Side chain changes in a nanobody against a bacterial NifU family protein

The target was a bacterial NifU family protein: MSASPTVLRAIDRALDRIREGLAPDGFELRVERVTDEGIVELVLQALPDACLDCLVPDQLLDAMLRQAIAPVYPALREVRLEKRLPEEGR

The starting binder was this nanobody, numbered sequentially along its chain: QVQLVESGGGLVQPGGSLRLSCAASGFTISKHAMTWVRQAPGKGPEWIAVIMSGFVFNRTDSTKGRFTISRDNAKNTLYLQMTSLKPEDTALYYCAKLSYRDDDFDYRGPGTQVTVSS

The predicted pose of the binder on its target:
């Protein structure tokens, strides 16, 4: 089952600075779901003009997301990030 | 060729401050994510801060707000302002150009040593 709407909004607000940092490079970040097991499921959506080379490596992005979420969600166990990027050559 | 050269390290007493510089050539730093990383003796690399398109994300657990990344695009130079230095901050500090496609840093400099000791 999912965490409460209040928890979802707190996590979403905690990501505001990262979301603002990604937007100029053409990325949107949203919270898809927060599970009762402490899993925060996020979607990173690339817009058509996104700068793929501007994005940080996965390991660092995970660390940034965990650092932002943990203070407002102490039960955090895992961040799962689904990246929706255009495939090269398609 | 991409080149990053760090400077500004040295021996400093606890509580002191240093400003590290990272001069970049061969690319435009404002068009890439950049980071400062440190590596203490016997430990793996530890990221300190990231700067992207005018956005700064500082690590908080180990540095507790004492370190600030910035850049001067006109000089193509990245900075790390360090304050309230502690002995545990002793490390080799290097800057790196980040790439989404690499698990490792795309390019890094040789680093500058910071030693915090009485």
């Amino acid at each position: 089952m999912s965490a409460s709407p209040t928890v979802l909004r707190a996590i979403d607000r905690a990501l505001d600075r990262i979301r603002e940092g990604l937007a100029p490079d053409g990325f949107e970040l949203r919270v898809e779901r927060v599970t009762d097991e402490g899993i925060v499921e996020l979607v990173l959506q690339a817009l058509p003009d996104a700068c793929l080379d501007c994005l940080v490596p996965d390991q660092l992005l995970d660390a940034m997301l965990r650092q932002a979420i943990a203070p407002v969600y102490p039960a955090l166990r895992e961040v799962r990030l689904e990246k929706r990027l255009p495939e090269e050559g398609r | 060729q991409v080149q990053l050269v760090e400077s500004g390290g040295g021996l400093v007493q606890p509580g002191g401050s240093l400003r590290l510089s990272c001069a970049a050539s061969g690319f435009t730093i404002s068009k890439h994510a950049m980071t400062w990383v440190r590596q203490a003796p016997g430990k793996g690399p530890e990221w300190i801060a990231v700067i992207m398109s005018g956005f700064v994300f500082n690590r908080t657990d180990s540095t507790k707000g004492r370190f600030t990344i910035s850049r001067d695009n006109a000089k193509n130079t990245l900075y790390l302002q360090m304050t309230s230095l502690k002995p545990e901050d002793t490390a080799l500090y290097y800057c790196a150009k980040l790439s989404y496609r690499d698990d490792d840093f795309d390019y890094r400099g040789p680093g500058t040593q910071v030693t915090v000791s009485s």

All structures and effects on binding were computed rather than measured.

The first mutant carried Ser53Asp in the binder's CDR2. Basically, this change pushed predicted binding far downward. The serine had formed a hydrogen bond to target Asp25, whereas the mutant could not be placed reliably on the target. Setting one carboxylate against another probably turned an attraction into a repulsion. The starting design remained the reference, the best design so far.

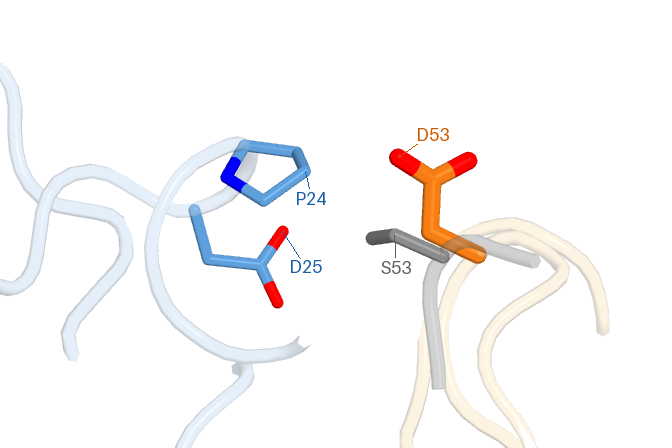
Ser53Asp laid onto the earlier design's pose, with the old side chain in gray, the new one in orange and target Pro24 and Asp25 in blue. Only one of the repeated predictions is pictured each time, with dashes for its possible hydrogen bonds; some don't hold up in repeat predictions, and the text doesn't count them.

What Asp102Thr in CDR3 did to predicted binding was leave it about as it was. The aspartate had only grazed target Pro57, and the threonine made no lasting contact, so there seemed to be little to lose or gain. The change was not kept.

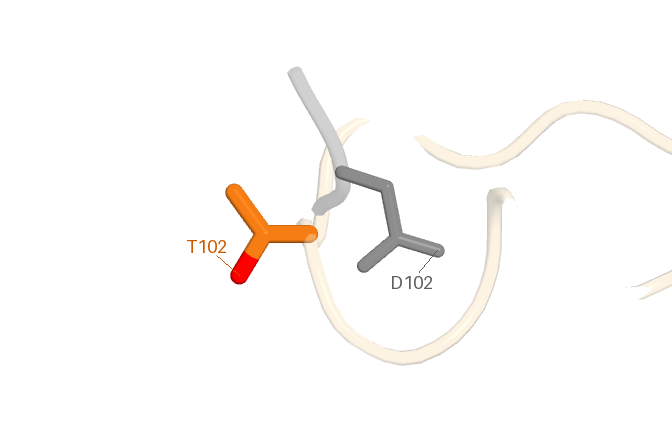
Asp102Thr, with no target residue close enough to be drawn.

Under Ser99Asp, also in CDR3, the modelled affinity moved upward. The serine had lightly touched target Leu55 and Pro57. The aspartate sat near target Asp53, a pairing of like charges that could not explain the gain. However, binder Leu98 now reached target Leu60 and binder Tyr100 reached target Leu52, so the loop may have settled into better hydrophobic packing. This mutant became the reference.

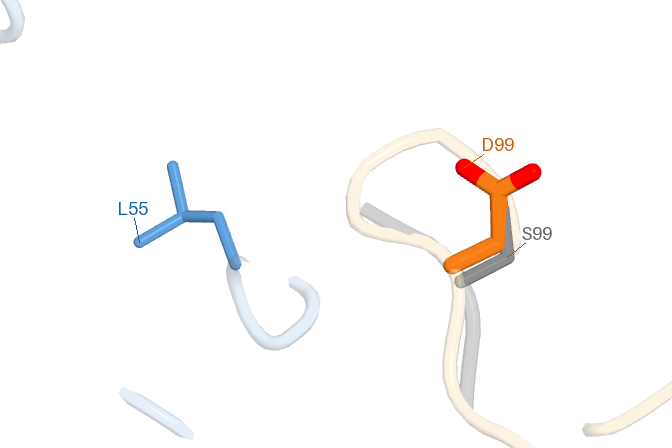
Ser99Asp beside target Leu55.

For Ile29Phe in CDR1, the predicted change in binding was an increase. Neither side chain made steady contact with the target, so the contacts offered no explanation, although the larger ring might have supported the loop from within. The change was carried forward.

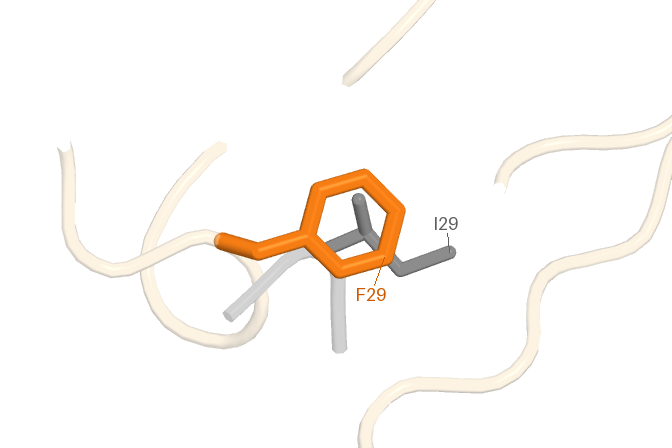
Ile29Phe, with no target residue within drawing range.

Next to the reference, the Leu98Ala mutant was predicted to bind the target worse. This CDR3 leucine had rested against target Val56, Pro57 and Leu60, while alanine reached only Val56. Binder Val50 gained a contact with target Met64, but that apparently did not make up for covering less of the hydrophobic patch. Leucine was retained.

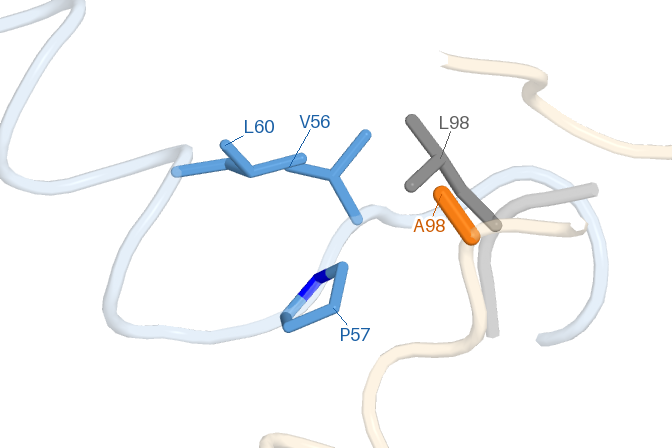
Leu98Ala with target Val56, Pro57 and Leu60.

Val56Tyr, in the binder's CDR2, pushed predicted binding basically nowhere. The valine had brushed target Arg17, and the tyrosine formed a backbone hydrogen bond with it. Binder Thr60 also gained a hydrogen bond to target Gln67, but binder Tyr100 lost its backbone bond with target Leu55. Gains and losses may have cancelled, and the reference stood.

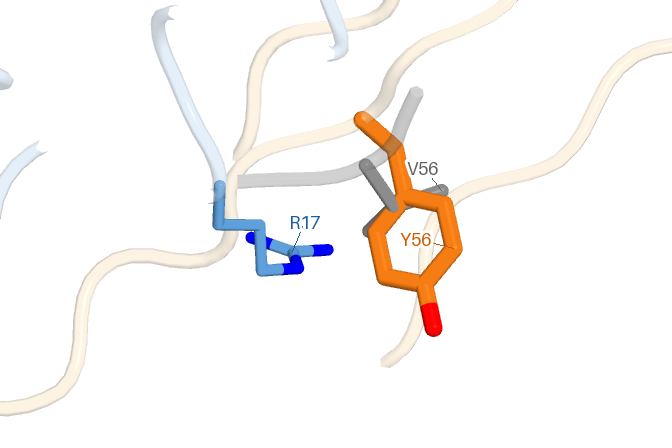
Binder Val56Tyr beside target Arg17.

What Asn58Gln in CDR2 did was leave computed binding essentially unchanged. Both residues made a backbone hydrogen bond to target Gln67, an interaction that need not depend on side chain length. Elsewhere, binder Phe105 met target Leu60, while binder Met52 and Asp103 parted from target Leu22 and Gln59, respectively. Asparagine stayed.

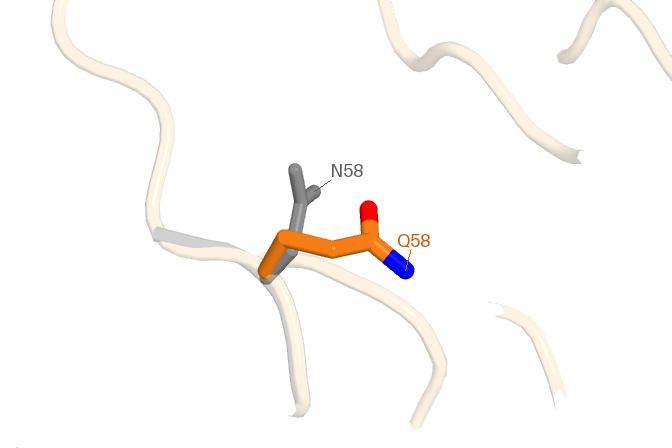
Asn58Gln, with no target residue near enough to appear.

Under Tyr100Val in CDR3, the expected affinity moved downward. Valine preserved the backbone hydrogen bond and the packing with target Leu55, but lacked the tyrosine's contact with target Leu52. Binder Hisated32 also came away from target Asp53. The short, branched side chain probably could not span the surface that the ring had covered, and the change was dropped.

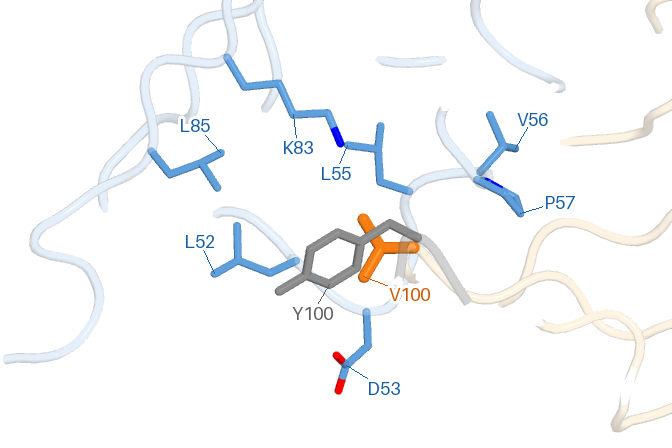
Tyr100Val among target residues including Leu52, Leu55 and Leu85.

For Val56Pro in the binder's CDR2, the computed effect was stronger binding. Proline gave up the valine's faint contact with target Arg17 and had no steady partner of its own. Elsewhere, binder Ala33 gained a hydrogen bond between its backbone and that of target Asp53, and binder Val50 gained packing against target Val56 and Met64, although binder Tyr100 lost its backbone bond with target Leu55. Proline restricts backbone rotation, so it may have favored a better fitting loop shape. This mutant became the reference.

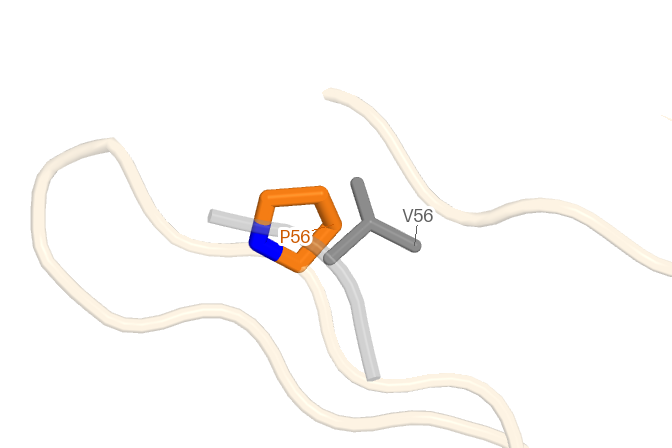
Binder Val56Pro, with no target residue close enough to be shown.

Leu98Ala was then tried on this new reference, and next to it was predicted to bind far worse. The leucine's packing against target Val56, Pro57 and Leu60 gave way to glancing contacts with target Asp53, Leu55 and Pro57. Among other rearrangements, the new bond between binder Ala33 and target Asp53 disappeared. A loss in both backgrounds suggested that the leucine helped seat the interface, and it was kept.

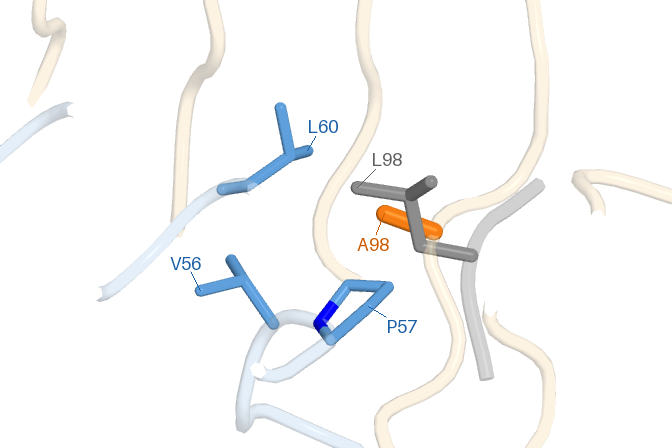
Leu98Ala in the Pro56 binder, with target Val56, Pro57 and Leu60.

Asp102Thr was also repeated, and basically it pushed modelled binding neither up nor down. Both side chains only skimmed target Pro57. Binder Asp103 lost a hydrogen bond to the backbone of target Asp58 without evident cost, and the reference was unchanged.

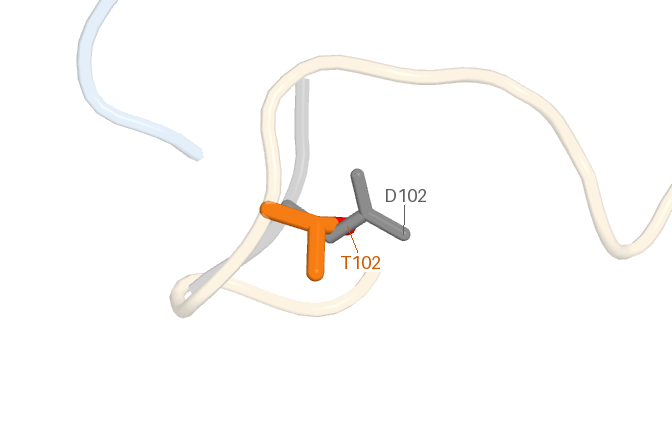
Asp102Thr in the Pro56 binder, with no target residue near enough to draw.

What Leu98Phe did to predicted binding was weaken it. The ring kept the leucine's contacts with target Val56 and Pro57 and added Asp53 and Leu55, but missed Leu60. Other binder residues gained contacts around target Asp53 and Cys54, while binder Trp47 lost target Ala63 and binder Val50 lost target Leu60 and Met64. The extra bulk may have tipped the binder away from that helix. The change was discarded.

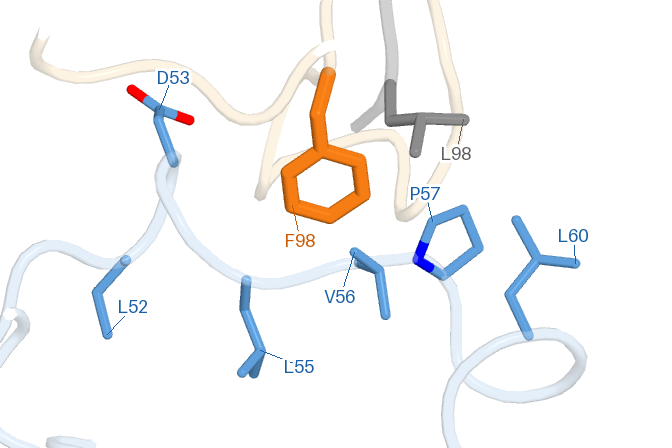
Leu98Phe with target Leu52, Asp53, Leu55, Val56, Pro57 and Leu60.

Under Phe57Leu in CDR2, the computed affinity fell sharply. Phenylalanine had lain against target Ile18, Met64 and Gln67, whereas leucine held only Met64. The broad ring appeared to bridge two helical stretches of the target in a way that a smaller hydrophobic group could not. Phenylalanine stayed.

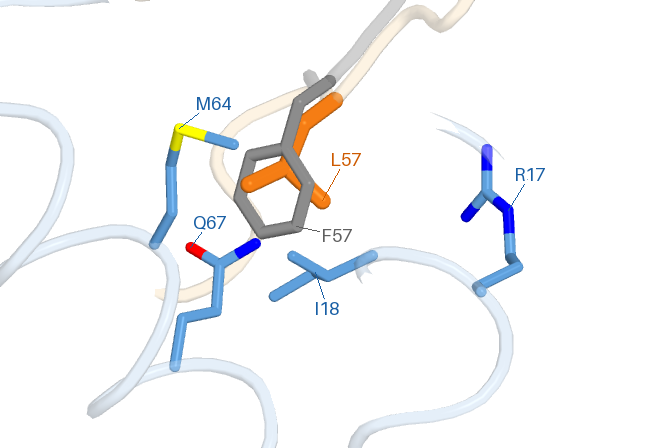
Phe57Leu with target Arg17, Ile18, Met64 and Gln67.

For Phe57Met, the prediction was a large decrease in binding. With the ring gone from target Ile18, Met64 and Gln67, no dependable bound arrangement emerged. Methionine is long and nonpolar but also flexible, which strengthened the inference that this site needed a flat, rigid side chain. The reference stood.

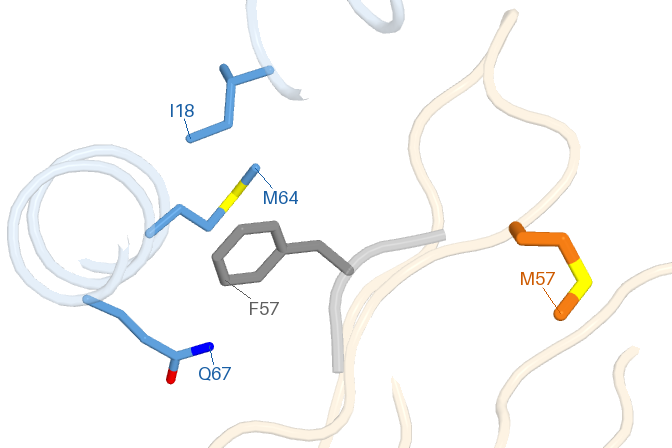
Phe57Met laid onto the earlier design's pose, with target Ile18, Met64 and Gln67.

Compared with the reference, the Ala33Ile mutant was expected to bind far worse. This CDR1 alanine had packed against target Val56 while its backbone bonded to that of target Asp53. The mutant had no trustworthy placement, plausibly because a branched side chain could not fit where the two backbones came so close. Alanine was retained.

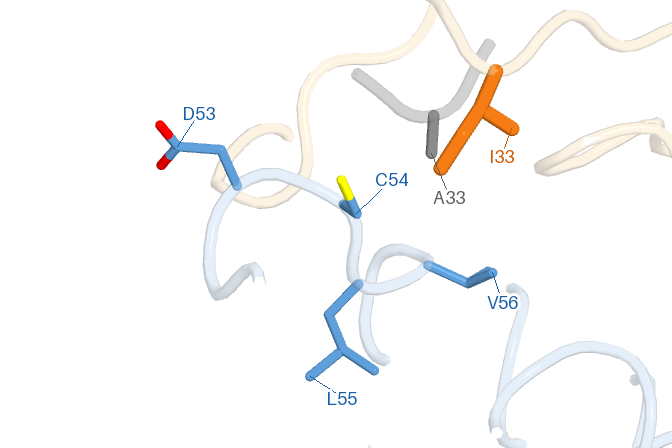
Ala33Ile with target Asp53, Cys54, Leu55 and Val56.

Basically, His32Asn in CDR1 pushed predicted binding steeply downward. Histidine had leaned on target Asp53, which asparagine hardly reached. The neighboring backbone bond from binder Ala33 was lost too, as were the contacts of binder Val50 with target Val56 and binder Tyr100 with target Leu85. The imidazole ring may have steadied this whole region, and it was kept.

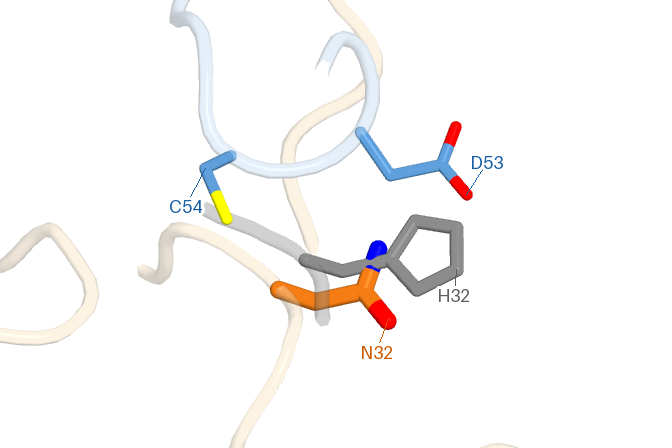
His32Asn beside target Asp53 and Cys54.

What Tyr100Met did to modelled binding was weaken it greatly. In this reference, the tyrosine touched target Leu52, Leu55, Leu85 and Glu88 and formed a hydrogen bond to Glu88. Methionine kept Leu55 and Leu85 and gained a backbone bond with Leu55, but lost the other two partners. Binder Ala33 and Val50 also lost contacts. As with valine, the absence of a broad ring with a polar tip was the likely cause, and tyrosine stayed.

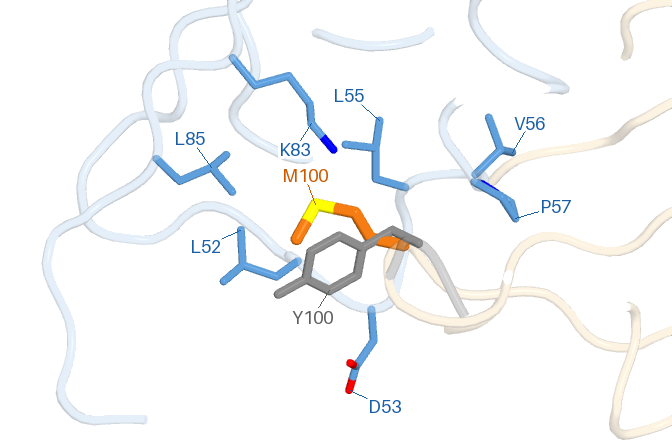
Tyr100Met among target residues including Leu52, Leu55, Lys83 and Leu85.

Under Gly54Ser in CDR2, the predicted affinity moved upward. Neither residue had a steady contact with the target. However, binder Ala33 gained packing with target Cys54, binder Met52 met target Phe27, and binder Arg101 formed a salt bridge with target Glu88. Serine is less flexible than glycine and may have helped indirectly by ordering the loop. This mutant became the reference.

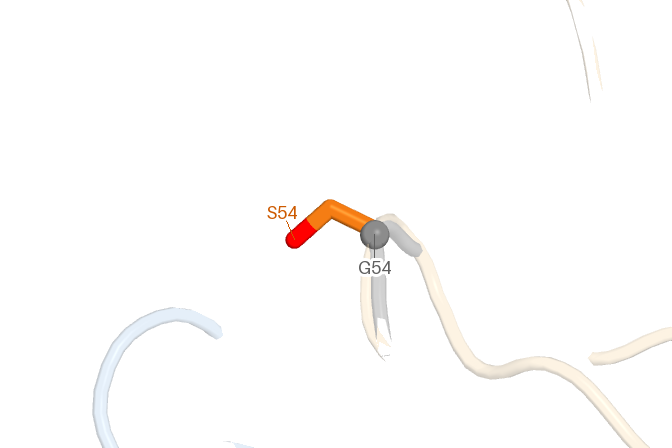
Gly54Ser, with no target residue within drawing range.

For Lys31Ile in CDR1, the computed change in binding was a decrease. Lysine had packed against target Cys51, while isoleucine only brushed target Cys51, Asp53 and Cys54. Binder Ala33 lost its hold on target Asp53 and Cys54, and target Val56 exchanged a contact with binder Val50 for one with binder Met52. Branching near the backbone may have disturbed the close fit of CDR1. The change was not kept.

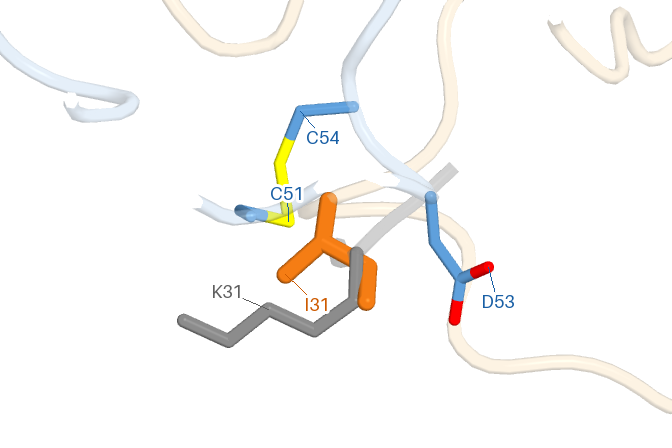
Lys31Ile with target Cys51, Asp53 and Cys54.

The best design combined Ile29Phe, Gly54Ser, Val56Pro and Ser99Asp. It had a confidently modelled interface and was predicted to bind far better than the start. Its sequence was: QVQLVESGGGLVQPGGSLRLSCAASGFTFSKHAMTWVRQAPGKGPEWIAVIMSSFPFNRTDSTKGRFTISRDNAKNTLYLQMTSLKPEDTALYYCAKLDYRDDDFDYRGPGTQVTVSS

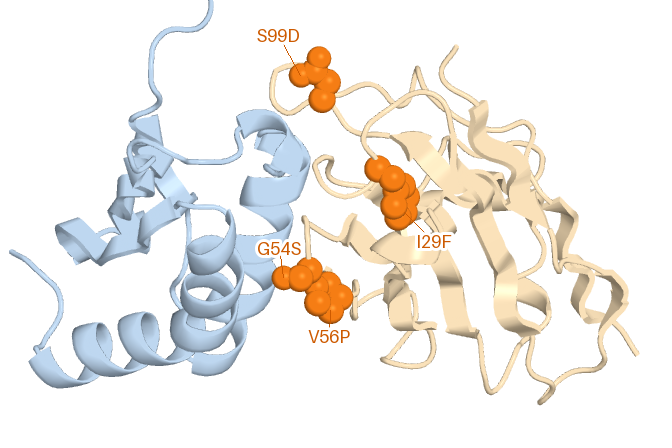
The whole final complex, with the target in pale blue, the binder in pale orange and the side chains that differ from the start as orange spheres.

The predictions favored a binder that covered the target's hydrophobic surface with closely fitted side chains. On the binder, they preferred an aromatic Phe57 against target Ile18, Met64 and Gln67, a medium-sized aliphatic Leu98 against target Val56, Pro57 and Leu60, and Tyr100 across target Leu52, Leu55 and Leu85 with a hydrogen bond to Glu88. In CDR1, they favored a long Lys31, the ring of His32 and a small Ala33 along target Cys51 to Val56. Binder Trp47, Val50, Met52 and Phe55 added packing, and Arg101 a salt bridge, though none of these was varied.

The predictions argued against an acid in place of binder Ser53 facing target Asp25, against extra bulk at Ala33, against shrinking or enlarging Leu98, and against removing the rings of His32, Phe57 or Tyr100. They were indifferent to the changes tried at binder Asn58 and Asp102. Every predicted gain came from a position with little or no direct contact, so the favored course was to preserve the main contacting side chains and vary the loop residues around them.